Editing a nanobody against a Gemmataceae Knr4/Smi1-like protein

The target is a Knr4/Smi1-like domain-containing protein from Gemmataceae: MELREVLRGDKHQWDGNTPISPVDLADLVVWSPALLPTEYLDLLRLSNGGHASLAGYPSYARIWPARAVIEYNRVYEIQQCVPGFVGFGDDGGEVLIGFDTRHDSPYPIRAVPFTPMEWSSAIDVADDFHEFIGRMLQRG

The binder starts as this nanobody, numbered sequentially along its chain: EVQLVESGGGLVQAGGSLRLSCVASGIKFSLLAMAWYRQPPGNERDWVATIYIGKTKYADSVKGRFTVSRDNAKNTLYLQMNSLEPEDTATYYCWDSLNGIWGQGTLVTVSS

Here is the predicted structure of the unmutated complex.
Amino acid sequence: MELREVLRGDKHQWDGNTPISPVDLADLVVWSPALLPTEYLDLLRLSNGGHASLAGYPSYARIWPARAVIEYNRVYEIQQCVPGFVGFGDDGGEVLIGFDTRHDSPYPIRAVPFTPMEWSSAIDVADDFHEFIGRMLQRG
Amino acid sequence: EVQLVESGGGLVQAGGSLRLSCVASGIKFSLLAMAWYRQPPGNERDWVATIYIGKTKYADSVKGRFTVSRDNAKNTLYLQMNSLEPEDTATYYCWDSLNGIWGQGTLVTVSS
Repeated sequence: MELREVLRGDKHQWDGNTPISPVDLADLVVWSPALLPTEYLDLLRLSNGGHASLAGYPSYARIWPARAVIEYNRVYEIQQCVPGFVGFGDDGGEVLIGFDTRHDSPYPIRAVPFTPMEWSSAIDVADDFHEFIGRMLQRG
Repeated sequence: EVQLVESGGGLVQAGGSLRLSCVASGIKFSLLAMAWYRQPPGNERDWVATIYIGKTKYADSVKGRFTVSRDNAKNTLYLQMNSLEPEDTATYYCWDSLNGIWGQGTLVTVSS
């Protein structure tokens, strides 16, 4: 896998976690209001979230562990405020990063400020998760 | 690296108050959920409180007596404990849900 090969090398700024447990992976899939991208799930199987600096916008990003994805989407009422947005990370500040599931797969990646949390405030980040994670893994 | 260090524990009489602190390093608090747990002697860890941006949640056993707060500029999580009872005796831990990191704990002993 491209992810496994990149993570095996030492030329990335990714700061990751231990692999996701099977229970947490199952809970995430059951919780999700949309079918999650395969490469995102593959990342979690290698590293249950993590963070890195990036070139461009955002200049820093965190991908949440699966348990936090479930918790934060629910607690912050993300789907109610931004229907079709599935949050999976943040910029280290108060900007959410997530999948725009209003589109067919592969989903674009959008950034939505926590205040105001609404589609009209959304900013383009990447065309899909493959592009997004590639930026996080290549930033040095 | 991420580190969490609790402090402020001690011996206090029933009905008293105590304020715990948890100082974090290597982590930004912004959107992070931070939590307090406690482990009574000889028992498992119990959830006490969680703080999010703009929202807090408490275990029923402490609601109305404990207040969680944070100071993002100091990267510090607080637990204000009022109307303490002997059953609040425990080692108190702060916890970071994103990194799965526990602090070392601070002991609170409430005497009757």

All structures and binding changes described here are computed predictions, not laboratory measurements.

1. What does K57Y, an aromatic ring in place of a lysine in the binder's CDR2 loop, do to the starting design? It is predicted to weaken binding, so the start remains the incumbent, the best design so far. Lys57 only grazes the target's Val75, and the model cannot place the variant on the target with confidence. So slight a contact does not explain the loss.

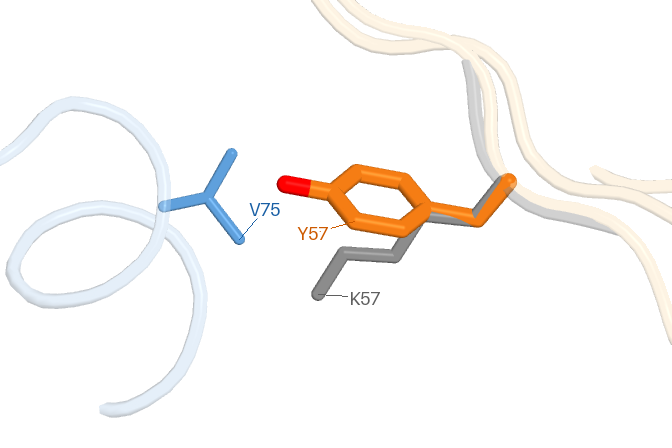
K57Y beside target Val75, with the old side chain in gray, the new one in orange and the target in blue. Throughout, dashed lines are the polar contacts of just the one model drawn; the description keeps to bonds found in a majority of the models.

2. How do two smaller side chains fare, Y52T in CDR2 and L98V in CDR3? The pair ranks far worse. In the incumbent, Tyr52 hydrogen-bonds to target Glu71 and lies against Val75 and Tyr76 on the same helix, while Leu98 nestles among the target's Arg62, Trp64, Pro65 and Tyr72. The variant has no reliable bound arrangement. Shorter side chains may fail to reach these patches, though neither edit can be blamed alone.

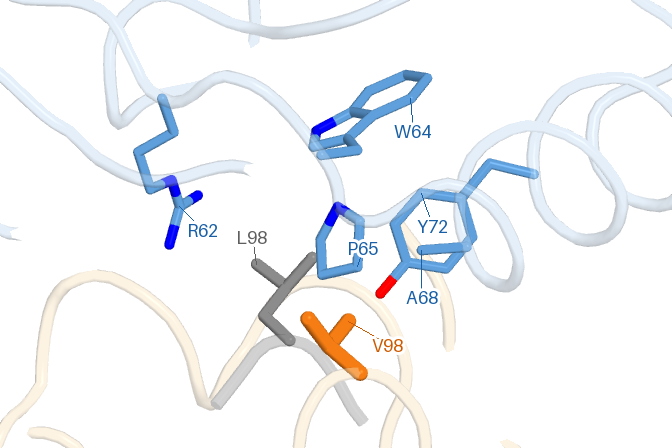
L98V among target Arg62, Trp64, Pro65 and Tyr72.

3. What if Y52R in CDR2 and S97E in CDR3 add charges to the binder? The result is computed to be unfavorable. The edits replace two hydrogen-bonding residues, Tyr52 facing target Glu71 and Ser97 facing target Tyr72. Arginine could in principle pair with the glutamate, but no trustworthy complex emerges to show such a salt bridge.

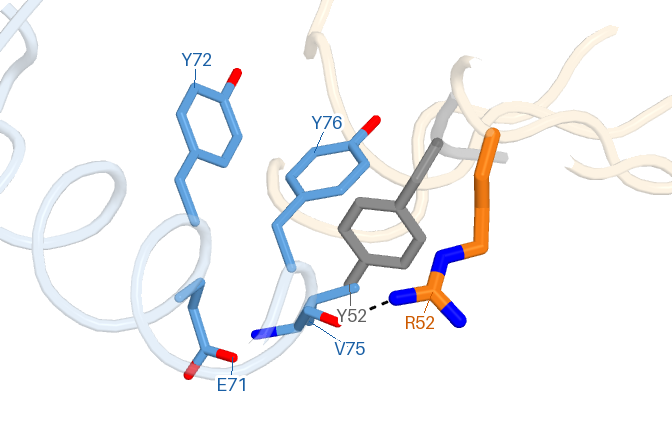
Y52R with target Glu71, Tyr72, Val75 and Tyr76.

4. And Y52R by itself? It ranks far worse than the incumbent, again without a dependable placement. Removing the tyrosine is therefore costly even with the binder's Ser97 intact. A likely reason is that a flexible, charged chain cannot stand in for a flat ring against target Val75 and Tyr76, whatever attraction Glu71 offers.

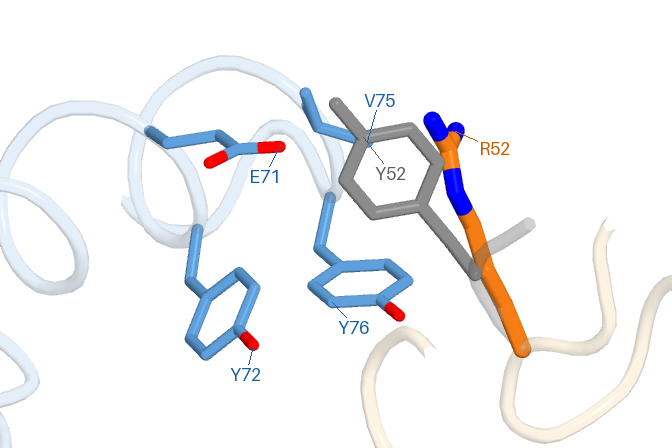
The single edit Y52R, facing target Glu71, Tyr72, Val75 and Tyr76.

5. What comes of L32Y, which enlarges a side chain in CDR1? By the model, this variant is less likely to bind. The binder's Leu32 makes only glancing contact with target Tyr72. A tyrosine might have stacked with that ring, but the variant's position is too uncertain to show any gain. The extra bulk may simply fit the loop poorly.

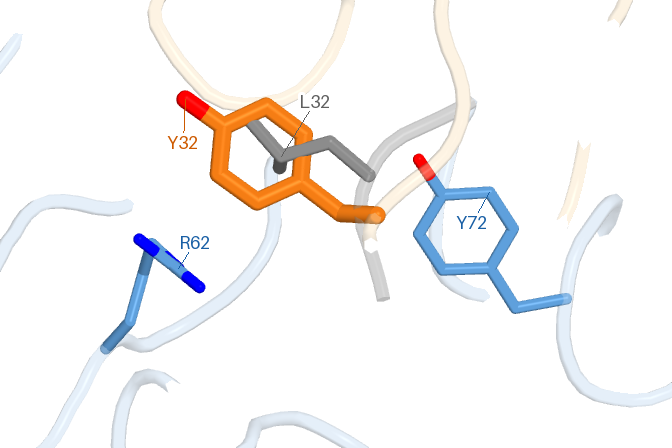
L32Y near target Arg62 and Tyr72.

6. How does CDR2 respond to a proline, through Y52P? The design is inferior by the score, and its binding geometry is unresolved. Proline has neither the hydroxyl that Tyr52 offers target Glu71 nor the broad face it presents to Val75 and Tyr76. It also restricts the backbone, which could alter the loop's shape.

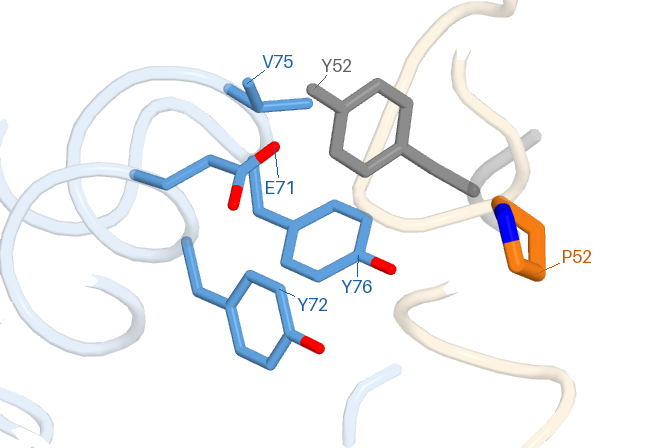
Y52P overlaid on the incumbent's pose, with target Glu71, Tyr72, Val75 and Tyr76.

7. What about two conservative edits, Y52H in CDR2 and S97T in CDR3? Together they are predicted to weaken binding greatly. Histidine keeps a ring and threonine keeps a hydroxyl, yet the model finds no convincing way to dock the variant. The hydrogen bonds from Tyr52 to target Glu71 and from Ser97 to target Tyr72 may depend on exact reach and shape, although this trial cannot separate the two.

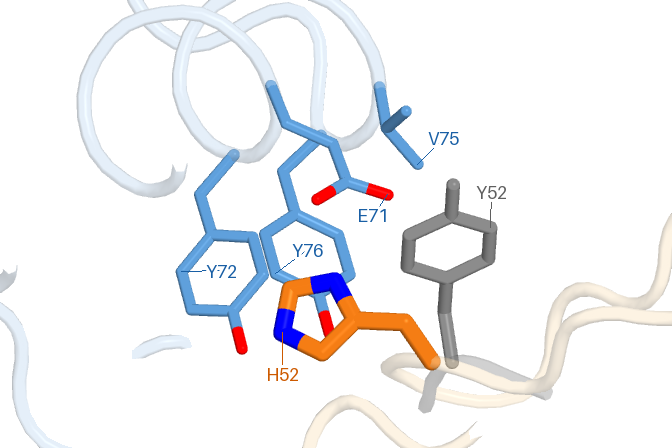
Y52H set into the incumbent's pose beside target Glu71, Tyr72, Val75 and Tyr76.

8. Where does the combination of L31F in CDR1 and T50K in CDR2 land? It ranks about the same, and the incumbent stays. Leu31 rests against the target's Asp90, Gly93, Glu94 and Phe114 and makes a backbone hydrogen bond to Tyr76, whereas Phe31 holds no lasting contact. Meanwhile Lys50 forms a salt bridge with target Glu71, where Thr50 had no regular partner. The gain and the loss may cancel.

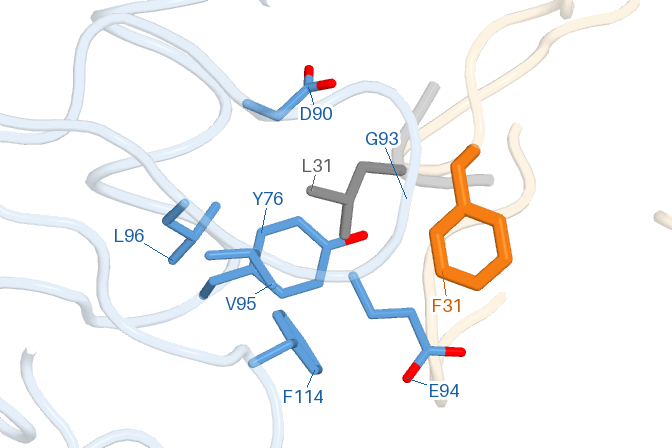
L31F with target Tyr76, Asp90, Gly93, Glu94 and Phe114.

9. What happens with two branched side chains, A33T in CDR1 and Y52I in CDR2? The pair is computed to be strongly unfavorable, with no well-defined complex. Ala33 sits against target Tyr72 and hydrogen-bonds to it through the backbone, so threonine may crowd that spot. Isoleucine is hydrophobic but cannot reproduce Tyr52's hydrogen bond to target Glu71. Either edit, or both, could be responsible.

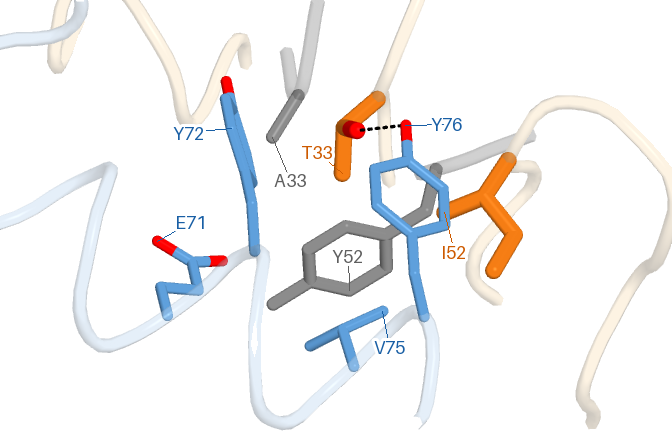
Y52I and A33T alongside target Glu71, Tyr72, Val75 and Tyr76.

10. What does L98F, an aromatic ring for a leucine in CDR3, bring? It is predicted to strengthen binding greatly, and this variant becomes the incumbent. Leu98 touched the target's Arg62, Trp64, Pro65 and Tyr72, while Phe98 settles against just Arg62, plausibly because an aromatic face suits arginine's flat, positive group. The whole binder also shifts. Its Tyr37 (framework) and Thr50 now hydrogen-bond to target Glu71 in place of Tyr52, and its framework Trp47 meets target Val75. Binder Leu31 and Ala33 lose their packing against target Gly93 and Tyr72, respectively. The benefit may owe as much to this new seating as to the ring itself.

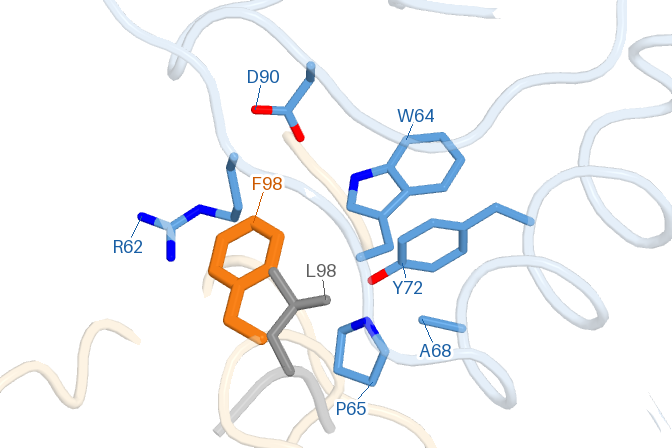
L98F amid target Arg62, Trp64, Pro65 and Tyr72.

11. With Phe98 carried forward, how do the acidic edits K57E in CDR2 and S97D in CDR3 fare? They rank worse, and the binder adopts a different pose. In the incumbent, Lys57 lies along target Val75 and Tyr76, but Glu57 finds no consistent partner. Asp97 keeps the hydrogen bond that Ser97 made to target Tyr72 while losing the packing against it. Added negative charge may be unwelcome at a site that already has several acidic residues.

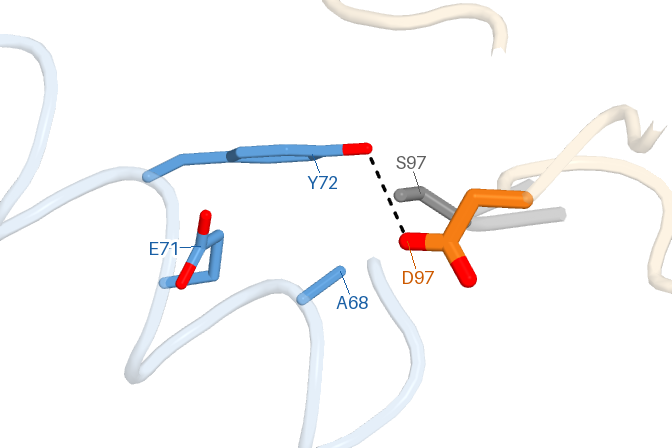
S97D with target Ala68, Glu71 and Tyr72.

12. What does S97D do alone? It too is inferior to the incumbent by the score. Where Ser97 hydrogen-bonded to target Tyr72, Asp97 ends up near the negatively charged Glu71, suggesting repulsion. The binder moves, bringing its Leu32 into contact with target Trp64, Tyr72 and Tyr76. In exchange, Tyr37 and Thr50 lose their hydrogen bonds to target Glu71, and Trp47 leaves target Val75.

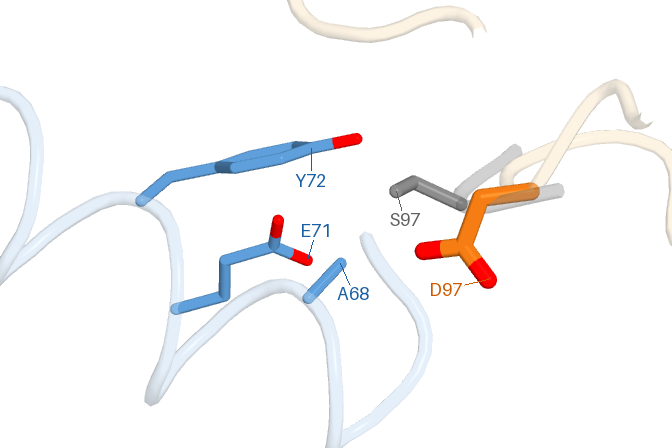
The single edit S97D, near target Ala68, Glu71 and Tyr72.

13. And the other half of that pair, K57E? This variant is far less likely to bind, by the model. Lysine's long hydrocarbon stem presumably suits target Val75 and Tyr76, and the shorter glutamate gives up that contact. The pose slips, adding CDR1 contacts with target Gly93, Trp64 and Tyr72 but again breaking the hold of binder Tyr37, Trp47 and Thr50 on the helix. The setback exceeds that of the double edit, so the two penalties do not simply add.

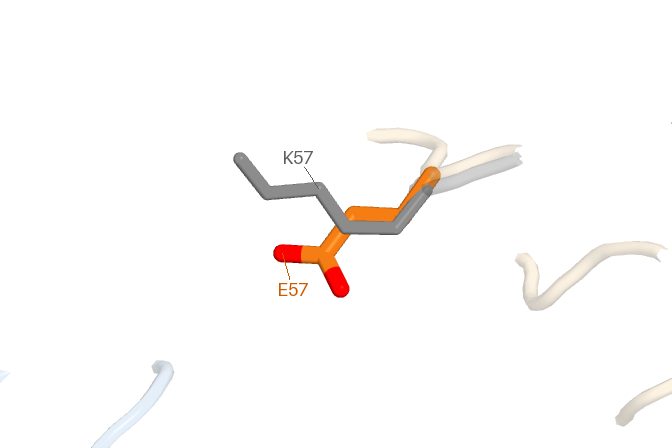
K57E with the earlier binder overlaid on the variant's pose, and no target residue near enough to draw.

14. What follows from making CDR1 less hydrophobic with L31N and A33G? The pair is computed to be favorable, and both edits join the incumbent. Neither leucine nor asparagine at position 31 keeps up a target contact in this pose, and Gly33, like Ala33, only brushes target Tyr72. The visible gain is elsewhere, as binder Phe98 reaches target His51. A more polar, flexible loop may let the binder settle, but the local contacts do not explain the result, and neither edit is tested alone.

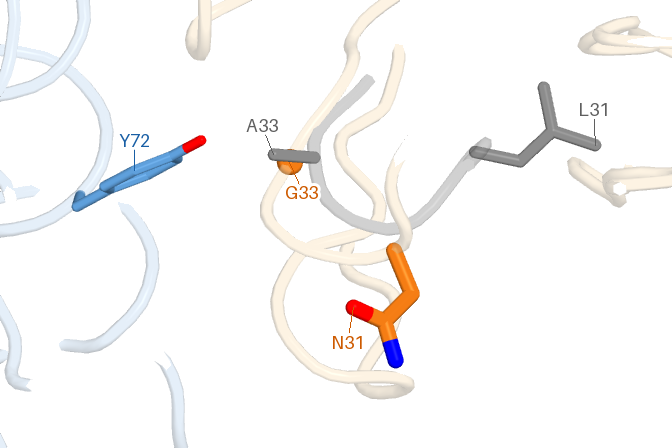
A33G and L31N, shown with target Tyr72.

15. How does the new incumbent take G33F in CDR1 together with F98Y in CDR3? Predicted binding weakens sharply, and the variant cannot be positioned with any assurance. Phe33 puts a large ring where glycine just skimmed target Tyr72, and Tyr98 adds a hydroxyl to the ring that rested against target His51 and Arg62. Crowding at either site is plausible, but their effects cannot be told apart.

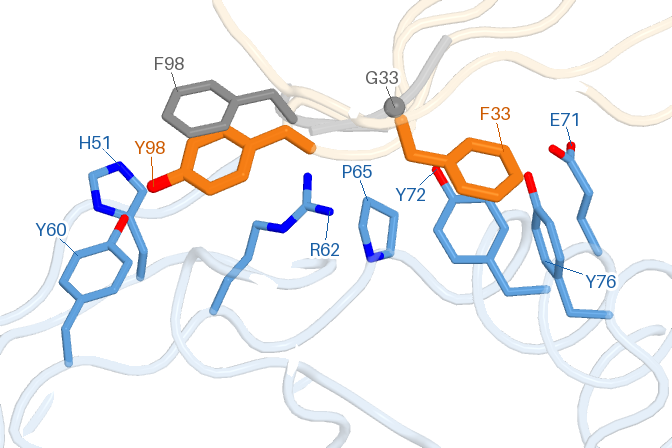
F98Y and G33F overlaid on the incumbent's pose, with target residues including His51, Arg62 and Tyr72.

16. What if F98M swaps that CDR3 ring for a flexible hydrophobic chain? The design ranks far worse. Met98 lies against target Trp64 instead of His51 and Arg62. As the binder shifts, its Trp47 loses packing with target Glu71 and its Thr50 with target Tyr72. Since both leucine and methionine trail phenylalanine here, the position appears to need a flat aromatic surface as well as hydrophobicity.

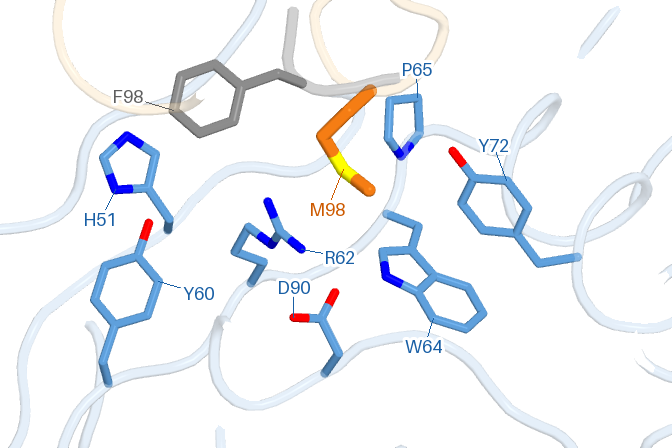
F98M with target residues including His51, Arg62, Trp64 and Tyr72.

The best design overall is the incumbent from trial 14, which carries L31N, A33G and L98F. It ranks far better than the start, and its interface is predicted with moderate confidence.

Its sequence is: EVQLVESGGGLVQAGGSLRLSCVASGIKFSNLGMAWYRQPPGNERDWVATIYIGKTKYADSVKGRFTVSRDNAKNTLYLQMNSLEPEDTATYYCWDSFNGIWGQGTLVTVSS

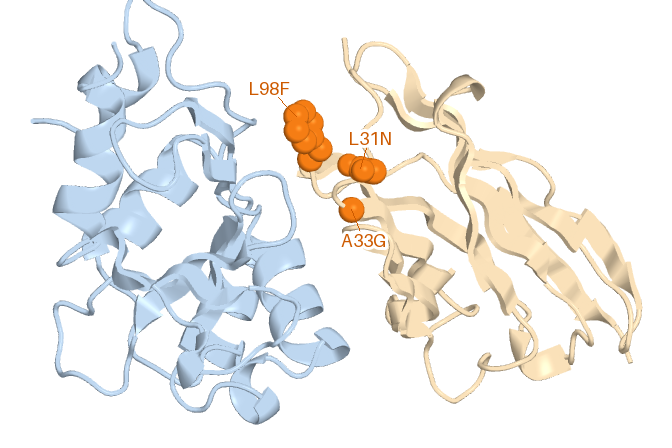
The final complex, with the target in pale blue, the binder in pale orange and the side chains changed by L31N, A33G and L98F as orange spheres.

What does this target want from a binder? The predictions favor phenylalanine at binder position 98, against target His51 and Arg62. Beside it they favor a small, neutral serine at 97, which hydrogen-bonds to target Arg62 and Tyr72.

They also favor a broad grip on the target helix that carries Glu71, Tyr72, Val75 and Tyr76. The binder's Tyr37 and Thr50 offer hydroxyls to Glu71, its Trp47 and long Lys57 cover Val75, and its Trp95 rests against nearby Arg67 and Ala68. Tyrosine is preferred at binder position 52, although replacements are tried only in the starting design. In the final model it hydrogen-bonds to target Asp90 and fits among Tyr72, Tyr76, Leu96 and Phe114, with binder Ile53 and Lys55 also meeting Phe114. In CDR1, polar Asn31 and tiny Gly33 are favored as a pair.

The model disfavors acidic side chains at binder positions 57 and 97, leucine or methionine at 98, and tyrosine at 32. Larger residues at 33 are suspect too, though they appear only alongside other edits. Extra CDR1 contacts look like a poor trade whenever they cost the grip on target Glu71 and Val75.